Biochemist: Our target is an Hpt domain-containing protein from Jiella flava, possibly just one domain of it. Where does the binder, a nanobody, sit?

Structural biologist: On a helical surface mixing hydrophobic and charged side chains. Every structure and outcome here is a prediction, unchecked by experiment.

Biochemist: The target sequence is MTAQPSKTDLIDAKLRTLTEKFRTSTLGDIERLHEIVRDTDSEVGPRRDGMRRIAHSLAGRAGTFGFPKITAAAAELEDAIVAGQEDLEGLLQRLTAAVESELTTETVTTGG

The starting nanobody, numbered sequentially rather than by an antibody scheme, is EVQLVESGGGLVQAGGSLRLSCVASGITLSSYVVAWYRQPPGNERDWVATIFRRITLYADSVKGRFTVSRDNAKNTLYLQMNSLEPEDTATYYCWDNRNEIWGQGTLVTVSS

Predicted starting complex, target first:
């Protein structure tokens, strides 16, 4: 049974929670990006702006949490949107692969 | 309307196994981020596992013991829980990230 947590234990638990939230929110971002790319009914401008904002935010957060492949792929997607590139599906697939690579198997160095 | 219904909870002895189900309606699980959370008595909800496409993520406390999976034909999310410990006692919730909807929960009690 866990003993009363120390200040260090509480900080570690908070950081673990933030990392877990980042992982889940990243999958949500990828889900949303795939939806937007498939949506041919909505206006192009708002759709592209929505994708740009997601990619920008994801690149920043992934950089903060130390995920360089996700950071790079998200930045490439953002840059392509800003540059007016119309076919974004390939870049989205690359970003999805980066997420799978970096989030599915992180460093497992303890106990086992 | 989107609805998630968890089932499969119950009383189980430590070391035992249990499989939870979450039946979804109003969304197609294969395209969305879906997660399991749990709320131990008197505590906050803790993230357990997430599935999106072929990507699965697990909290460190359950990695190696719990497996999330999906049956697309039944639009159902599963959580296979093995090597259960008293610390796994909680109400387990299914979470739909897109609609931000929780199920009603299913109680798992692990006796020592």
């Amino acid at each position: 049974m866990t003993a009363q947590p120390s200040k260090t234990d509480l900080i570690d638990a908070k950081l673990r929670t933030l990392t877990e939230k980042f992982r889940t929110s990243t999958l949500g971002d990828i889900e949303r990006l795939h939806e937007i790319v498939r949506d041919t009914d909505s206006e192009v401008g708002p759709r592209r702006d929505g994708m740009r904002r997601i990619a920008h935010s994801l690149a920043g957060r992934a950089g903060t949490f130390g995920f360089p492949k996700i950071t790079a792929a998200a930045a490439e997607l953002e840059d392509a949107i800003v540059a007016g590139q119309e076919d974004l599906e390939g870049l989205l697939q690359r970003l999805t692969a980066a997420v799978e690579s970096e989030l599915t198997t992180e460093t497992v160095t303890t106990g086992g | 309307e989107v609805q998630l219904v968890e089932s499969g909870g119950g009383l189980v002895q430590a070391g035992g196994s249990l499989r939870l189900s979450c039946v979804a309606s109003g969304i197609t699980l294969s395209s969305y981020v879906v997660a399991w959370y749990r709320q131990p008595p008197g505590n906050e909800r803790d993230w357990v596992a997430t599935i999106f496409r072929r990507i699965t993520l697990y909290a460190d406390s359950v990695k190696g013991r719990f497996t999330v999976s999906r049956d697309n034909a039944k639009n159902t999310l599963y959580l296979q829980m093995n090597s259960l410990e008293p610390e796994d006692t909680a109400t387990y919730y299914c979470w739909d990230n897109r609609n931000e909807i929780w199920g009603q929960g299913t109680l798992v009690t692990v006796s020592s």

Each trial is compared with the baseline, the best design so far. What does glutamine in place of Arg53, in the binder's CDR2, do?

Structural biologist: Predicted affinity increases. Arginine hydrogen-bonded to target His34 but lay near target Arg38. Glutamine only grazes target His34 and Thr96, so relief of charge repulsion probably explains the gain. This becomes the baseline.

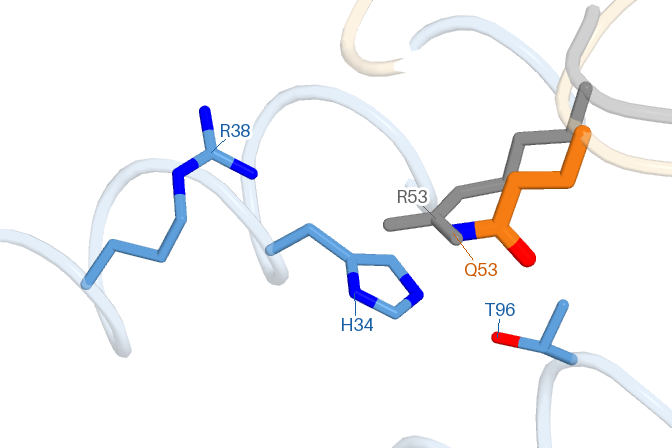
Glutamine in place of Arg53, with the old side chain gray, the new orange, and target His34, Arg38 and Thr96 blue. These views use one predicted model apiece and draw its polar contacts as dashes; the text goes by what most predictions agree on, which may be fewer bonds.

Biochemist: And arginine in place of Phe52, with asparagine in place of Gln53?

Structural biologist: The modelled interface deteriorates sharply, leaving no reliable placement. Phe52 lay against target Ile30, Glu31 and His34. Losing that ring may matter, but either mutation could be responsible.

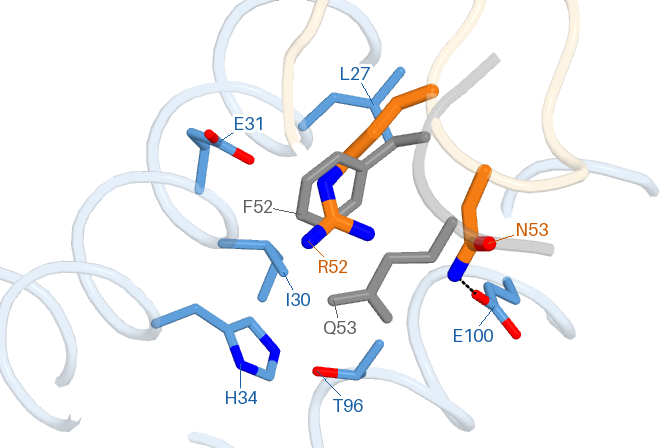
Arginine in place of Phe52 and asparagine in place of Gln53, near target Ile30, Glu31 and His34.

Biochemist: Valine in place of Ile55, plus glycine in place of Leu57?

Structural biologist: That design is far less likely to bind, by the model. The original CDR2 pair covered target Leu27, Val99 and Leu103, among others. Shrinking both probably strips this hydrophobic cover, and the docking becomes uncertain.

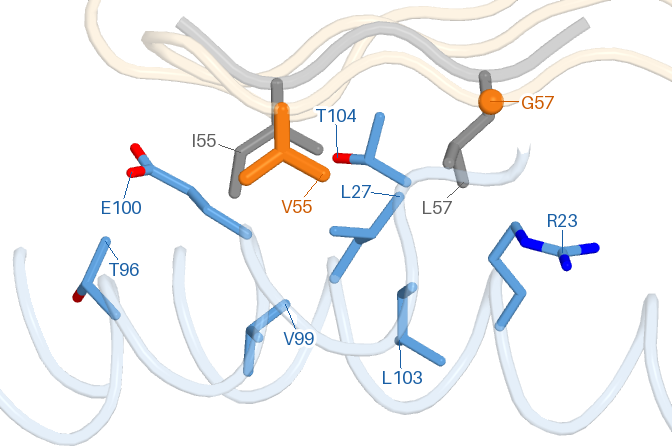
Valine in place of Ile55 and glycine in place of Leu57, near target Leu27, Val99 and Leu103.

Biochemist: What about methionine in place of Arg54?

Structural biologist: Predicted affinity decreases steeply, with no dependable pose. Arg54 only brushed target Glu100, but its positive charge may complement that acid as methionine cannot.

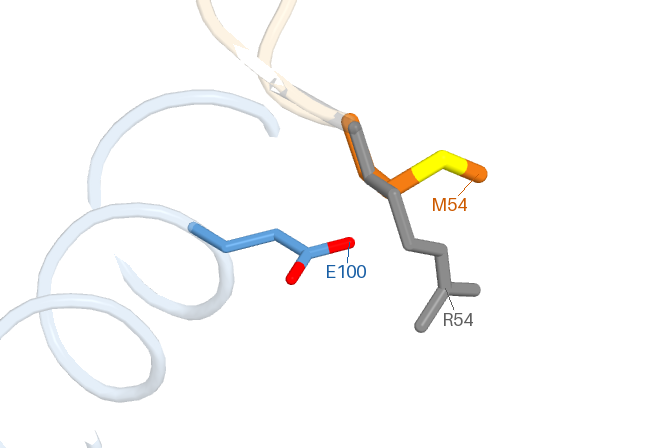
Methionine in place of Arg54, near target Glu100.

Biochemist: Threonine in place of Gln53?

Structural biologist: The modelled interface deteriorates badly, and the binder's position becomes unclear. Glutamine's faint contacts with target His34 and Thr96 hardly explain that; perhaps a short, branched side chain unsettles the loop.

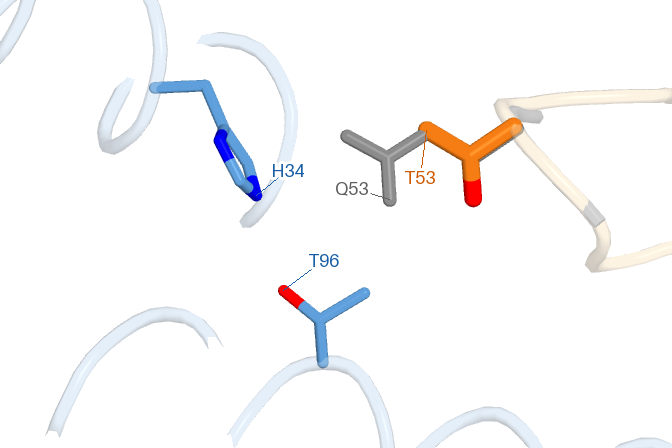
Threonine in place of Gln53, near target His34 and Thr96.

Biochemist: In CDR1, histidine in place of Val33?

Structural biologist: Binding is much less likely, by the model, and no convincing pose emerges. Valine nestled against target Leu27 and Glu31, where a larger, polar ring may not fit.

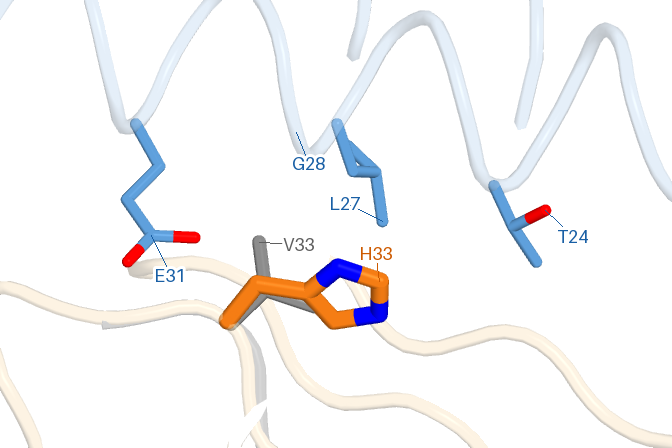
Histidine in place of Val33, laid onto the earlier design's pose, near target Leu27 and Glu31.

Biochemist: And phenylalanine in place of Val33?

Structural biologist: Predicted affinity again decreases greatly, without a trustworthy pose. A hydrophobic ring also fails beside target Leu27, suggesting that space is limited.

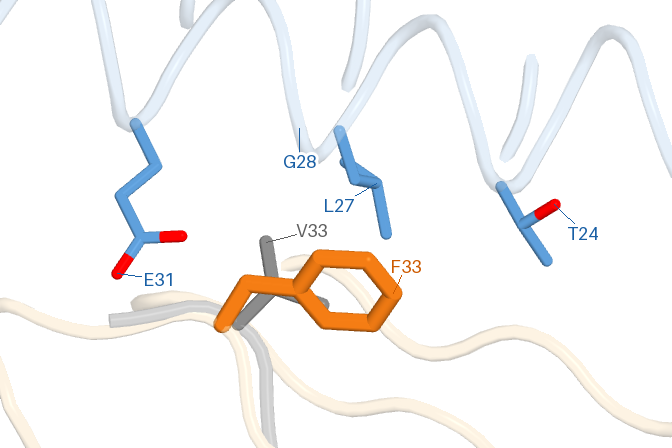
Phenylalanine in place of Val33, near target Leu27 and Glu31.

Biochemist: Arginine in place of Ser31, also in CDR1?

Structural biologist: The modelled interface improves, and we keep the mutation. Serine skimmed target Glu31 and Arg38. Arginine brings a like charge near Arg38, and binder Asn97 loses its hydrogen bond to target Glu31, so these contacts don't explain the gain.

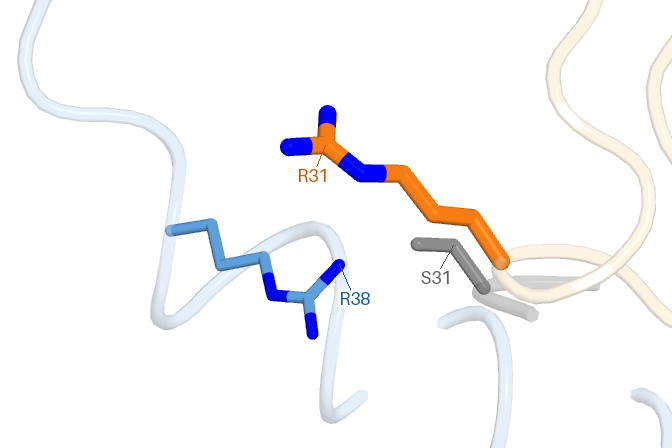
Arginine in place of Ser31, near target Arg38.

Biochemist: Methionine in place of Phe52?

Structural biologist: By the model, this is far less likely to bind, and its placement is unresolved. Methionine is hydrophobic too, so target Ile30, Glu31 and His34 seem to favor the flat, rigid ring.

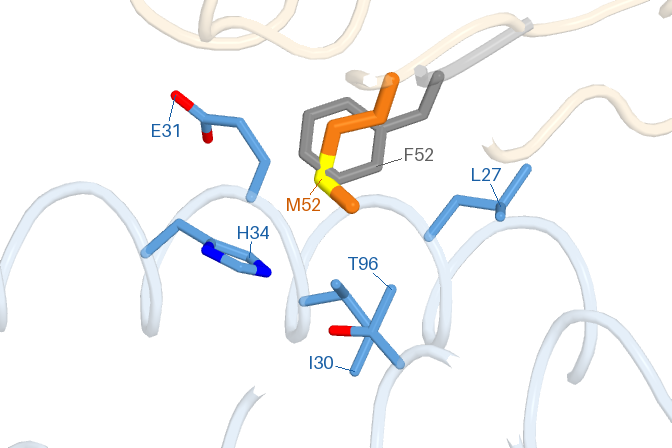
Methionine in place of Phe52, near target Ile30, Glu31 and His34.

Biochemist: Histidine in place of Tyr32?

Structural biologist: Predicted affinity increases, giving a new baseline. Tyrosine pressed against target Glu31, whereas histidine scarcely reaches it, and binder Asn97 regains its hydrogen bond there. The smaller ring may leave room for that bond.

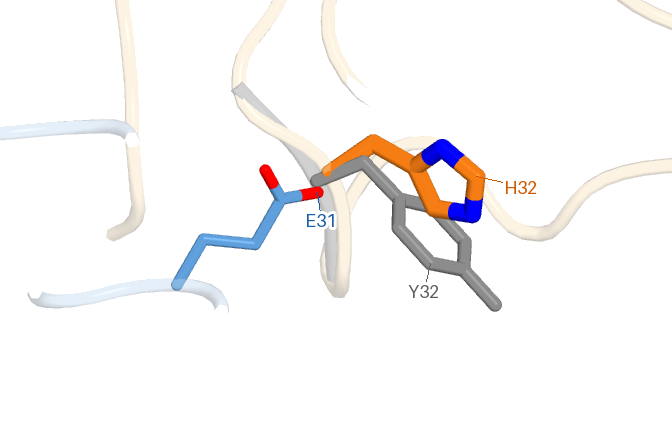
Histidine in place of Tyr32, near target Glu31.

Biochemist: Tyrosine in place of Ile55?

Structural biologist: The modelled interface deteriorates severely, with no credible docking. Isoleucine rested against target Leu27 and Glu100, a spot that may not accommodate a long, hydroxyl-tipped ring.

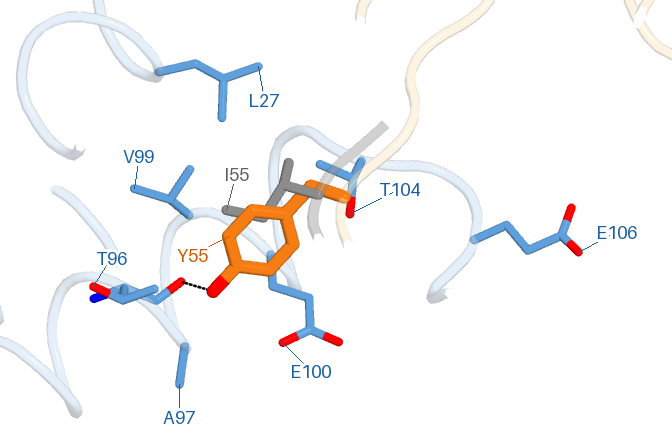
Tyrosine in place of Ile55, near target Leu27 and Glu100.

Biochemist: What if we restore arginine in place of Gln53?

Structural biologist: Predicted affinity decreases. Both residues graze target His34 and Thr96, but binder Phe52 trades target His34 for Leu27, and binder Thr50 loses Leu27. Arginine apparently disturbs its neighbors' packing, so glutamine stays.

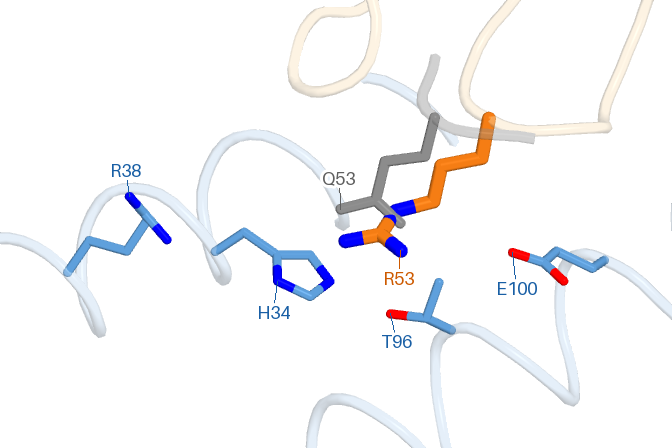
Arginine in place of Gln53, near target His34, Arg38 and Thr96.

Biochemist: Proline in place of Val33?

Structural biologist: The design becomes much less likely to bind, by the model, with no settled pose. Valine's backbone hydrogen-bonded to target Glu31. Proline lacks an amide hydrogen and constrains the backbone, which plausibly costs that bond.

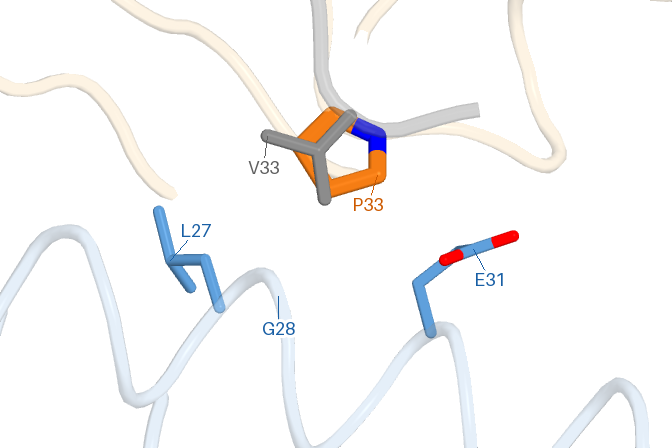
Proline in place of Val33, near target Leu27 and Glu31.

Biochemist: Phenylalanine in place of Leu57, with glutamine in place of Asn97 in CDR3?

Structural biologist: The modelled interface improves, and both carry forward. Phenylalanine keeps leucine's contacts with target Arg23, Leu27 and Leu103 and adds Thr104. Gln97 hydrogen-bonds to the backbone of target Thr24, replacing asparagine's bond to Glu31. Binder Gln53 also gains a hydrogen bond to target His34, while framework Trp47 moves from target Glu20 and Thr24 to Arg23. Neither mutation can take sole credit.

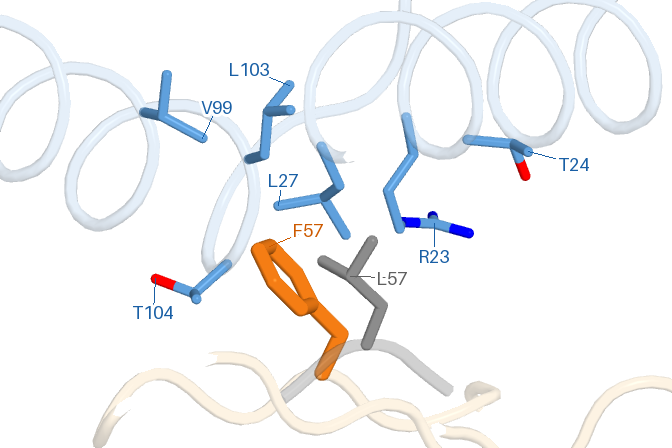
Phenylalanine in place of Leu57, near target Arg23, Leu27, Leu103 and Thr104.

Biochemist: Leucine in place of both Ile55 and Phe57?

Structural biologist: Predicted affinity decreases, so neither is kept. The leucines touch more of the target, with Leu55 adding Leu27 and Thr104, but the pose shifts. Binder Gln53 and Gln97 lose their hydrogen bonds, and binder Lys63 approaches the similarly charged target Arg23. Those costs seem to outweigh the added contact.

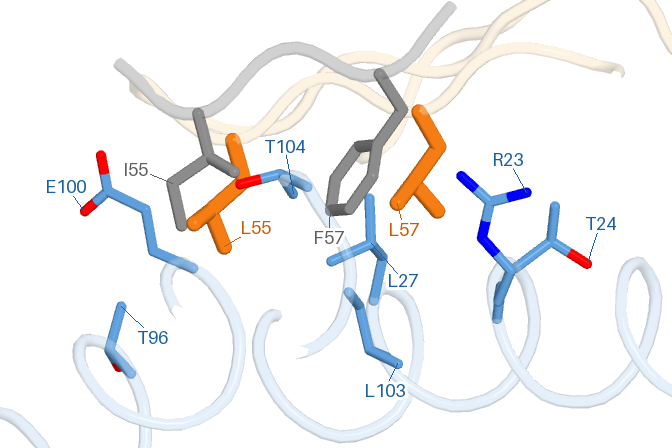
Leucine in place of Ile55 and Phe57, near target Arg23, Leu27, Glu100 and Thr104.

Biochemist: Phenylalanine in place of Ile55?

Structural biologist: This is less likely to bind, by the model. The ring keeps target Glu100 and adds Thr96 and Ala97, but binder Phe57 exchanges target Arg23 and Thr104 for Val99 and Glu100. The bulk may displace its neighbor, so isoleucine remains.

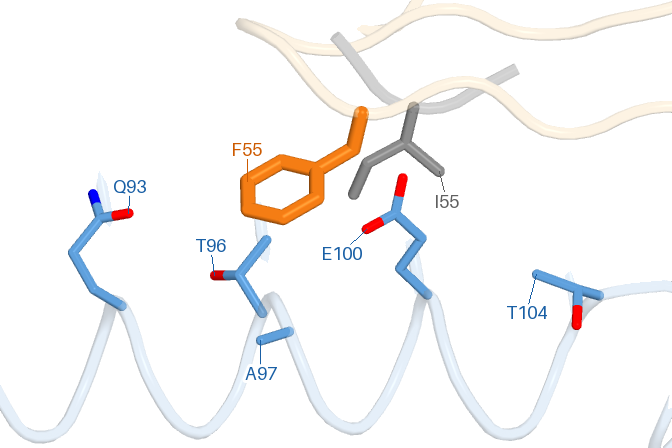
Phenylalanine in place of Ile55, near target Thr96, Ala97 and Glu100.

Biochemist: Leucine in place of Gln97?

Structural biologist: The modelled interface deteriorates. Leucine only skims target Thr24 and Gly28, and its side chain cannot make glutamine's hydrogen bond to the Thr24 backbone, the likely reason for the loss.

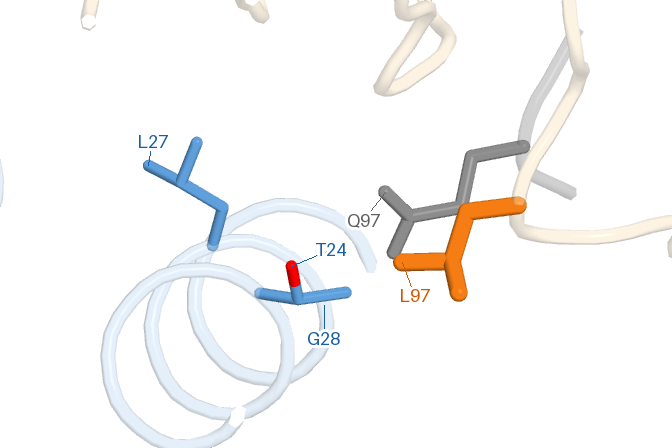
Leucine in place of Gln97, near target Thr24 and Gly28.

Biochemist: Which design comes out best overall?

Structural biologist: The one with Arg31, His32, Gln53, Phe57 and Gln97. Its interface is confidently modelled, and its predicted affinity is far above the start's.

Its sequence is EVQLVESGGGLVQAGGSLRLSCVASGITLSRHVVAWYRQPPGNERDWVATIFQRITFYADSVKGRFTVSRDNAKNTLYLQMNSLEPEDTATYYCWDQRNEIWGQGTLVTVSS

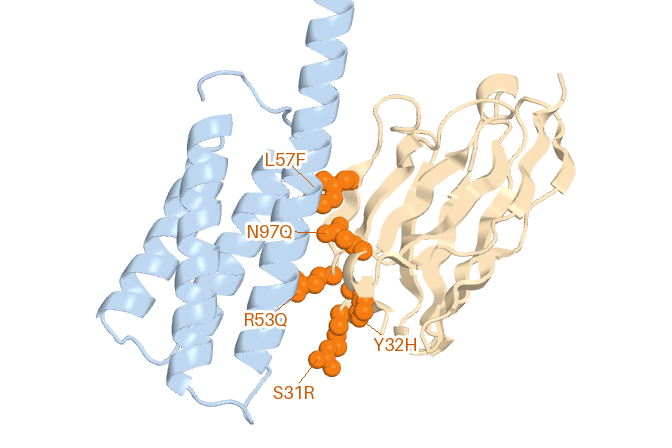
The final complex, with the target pale blue, the binder pale orange, and side chains differing from the start as orange spheres.

Biochemist: So what does this target want from a binder?

Structural biologist: The predictions favor a well-fitted hydrophobic center: compact Val33 against target Leu27, with its backbone free to bond to Glu31; aromatic Phe52 against target Ile30 and His34; Ile55 beside target Glu100; and a large hydrophobic residue at 57 over target Leu27 and Leu103.

Around that, they favor glutamines at binder positions 53 and 97, bonding to target His34 and the Thr24 backbone, and histidine over tyrosine at 32. Arginines complement the acids: in the final model, binder Arg31 forms a salt bridge with target Glu35, Arg54 with Glu100, and Arg98 with Glu31 and Glu35.

On the binder, they argue against aromatic rings at 33 or 55, proline at 33, losing the ring at 52 or the charge at 54, arginine or threonine at 53, leucine at 97, and shrinking 55 and 57 together.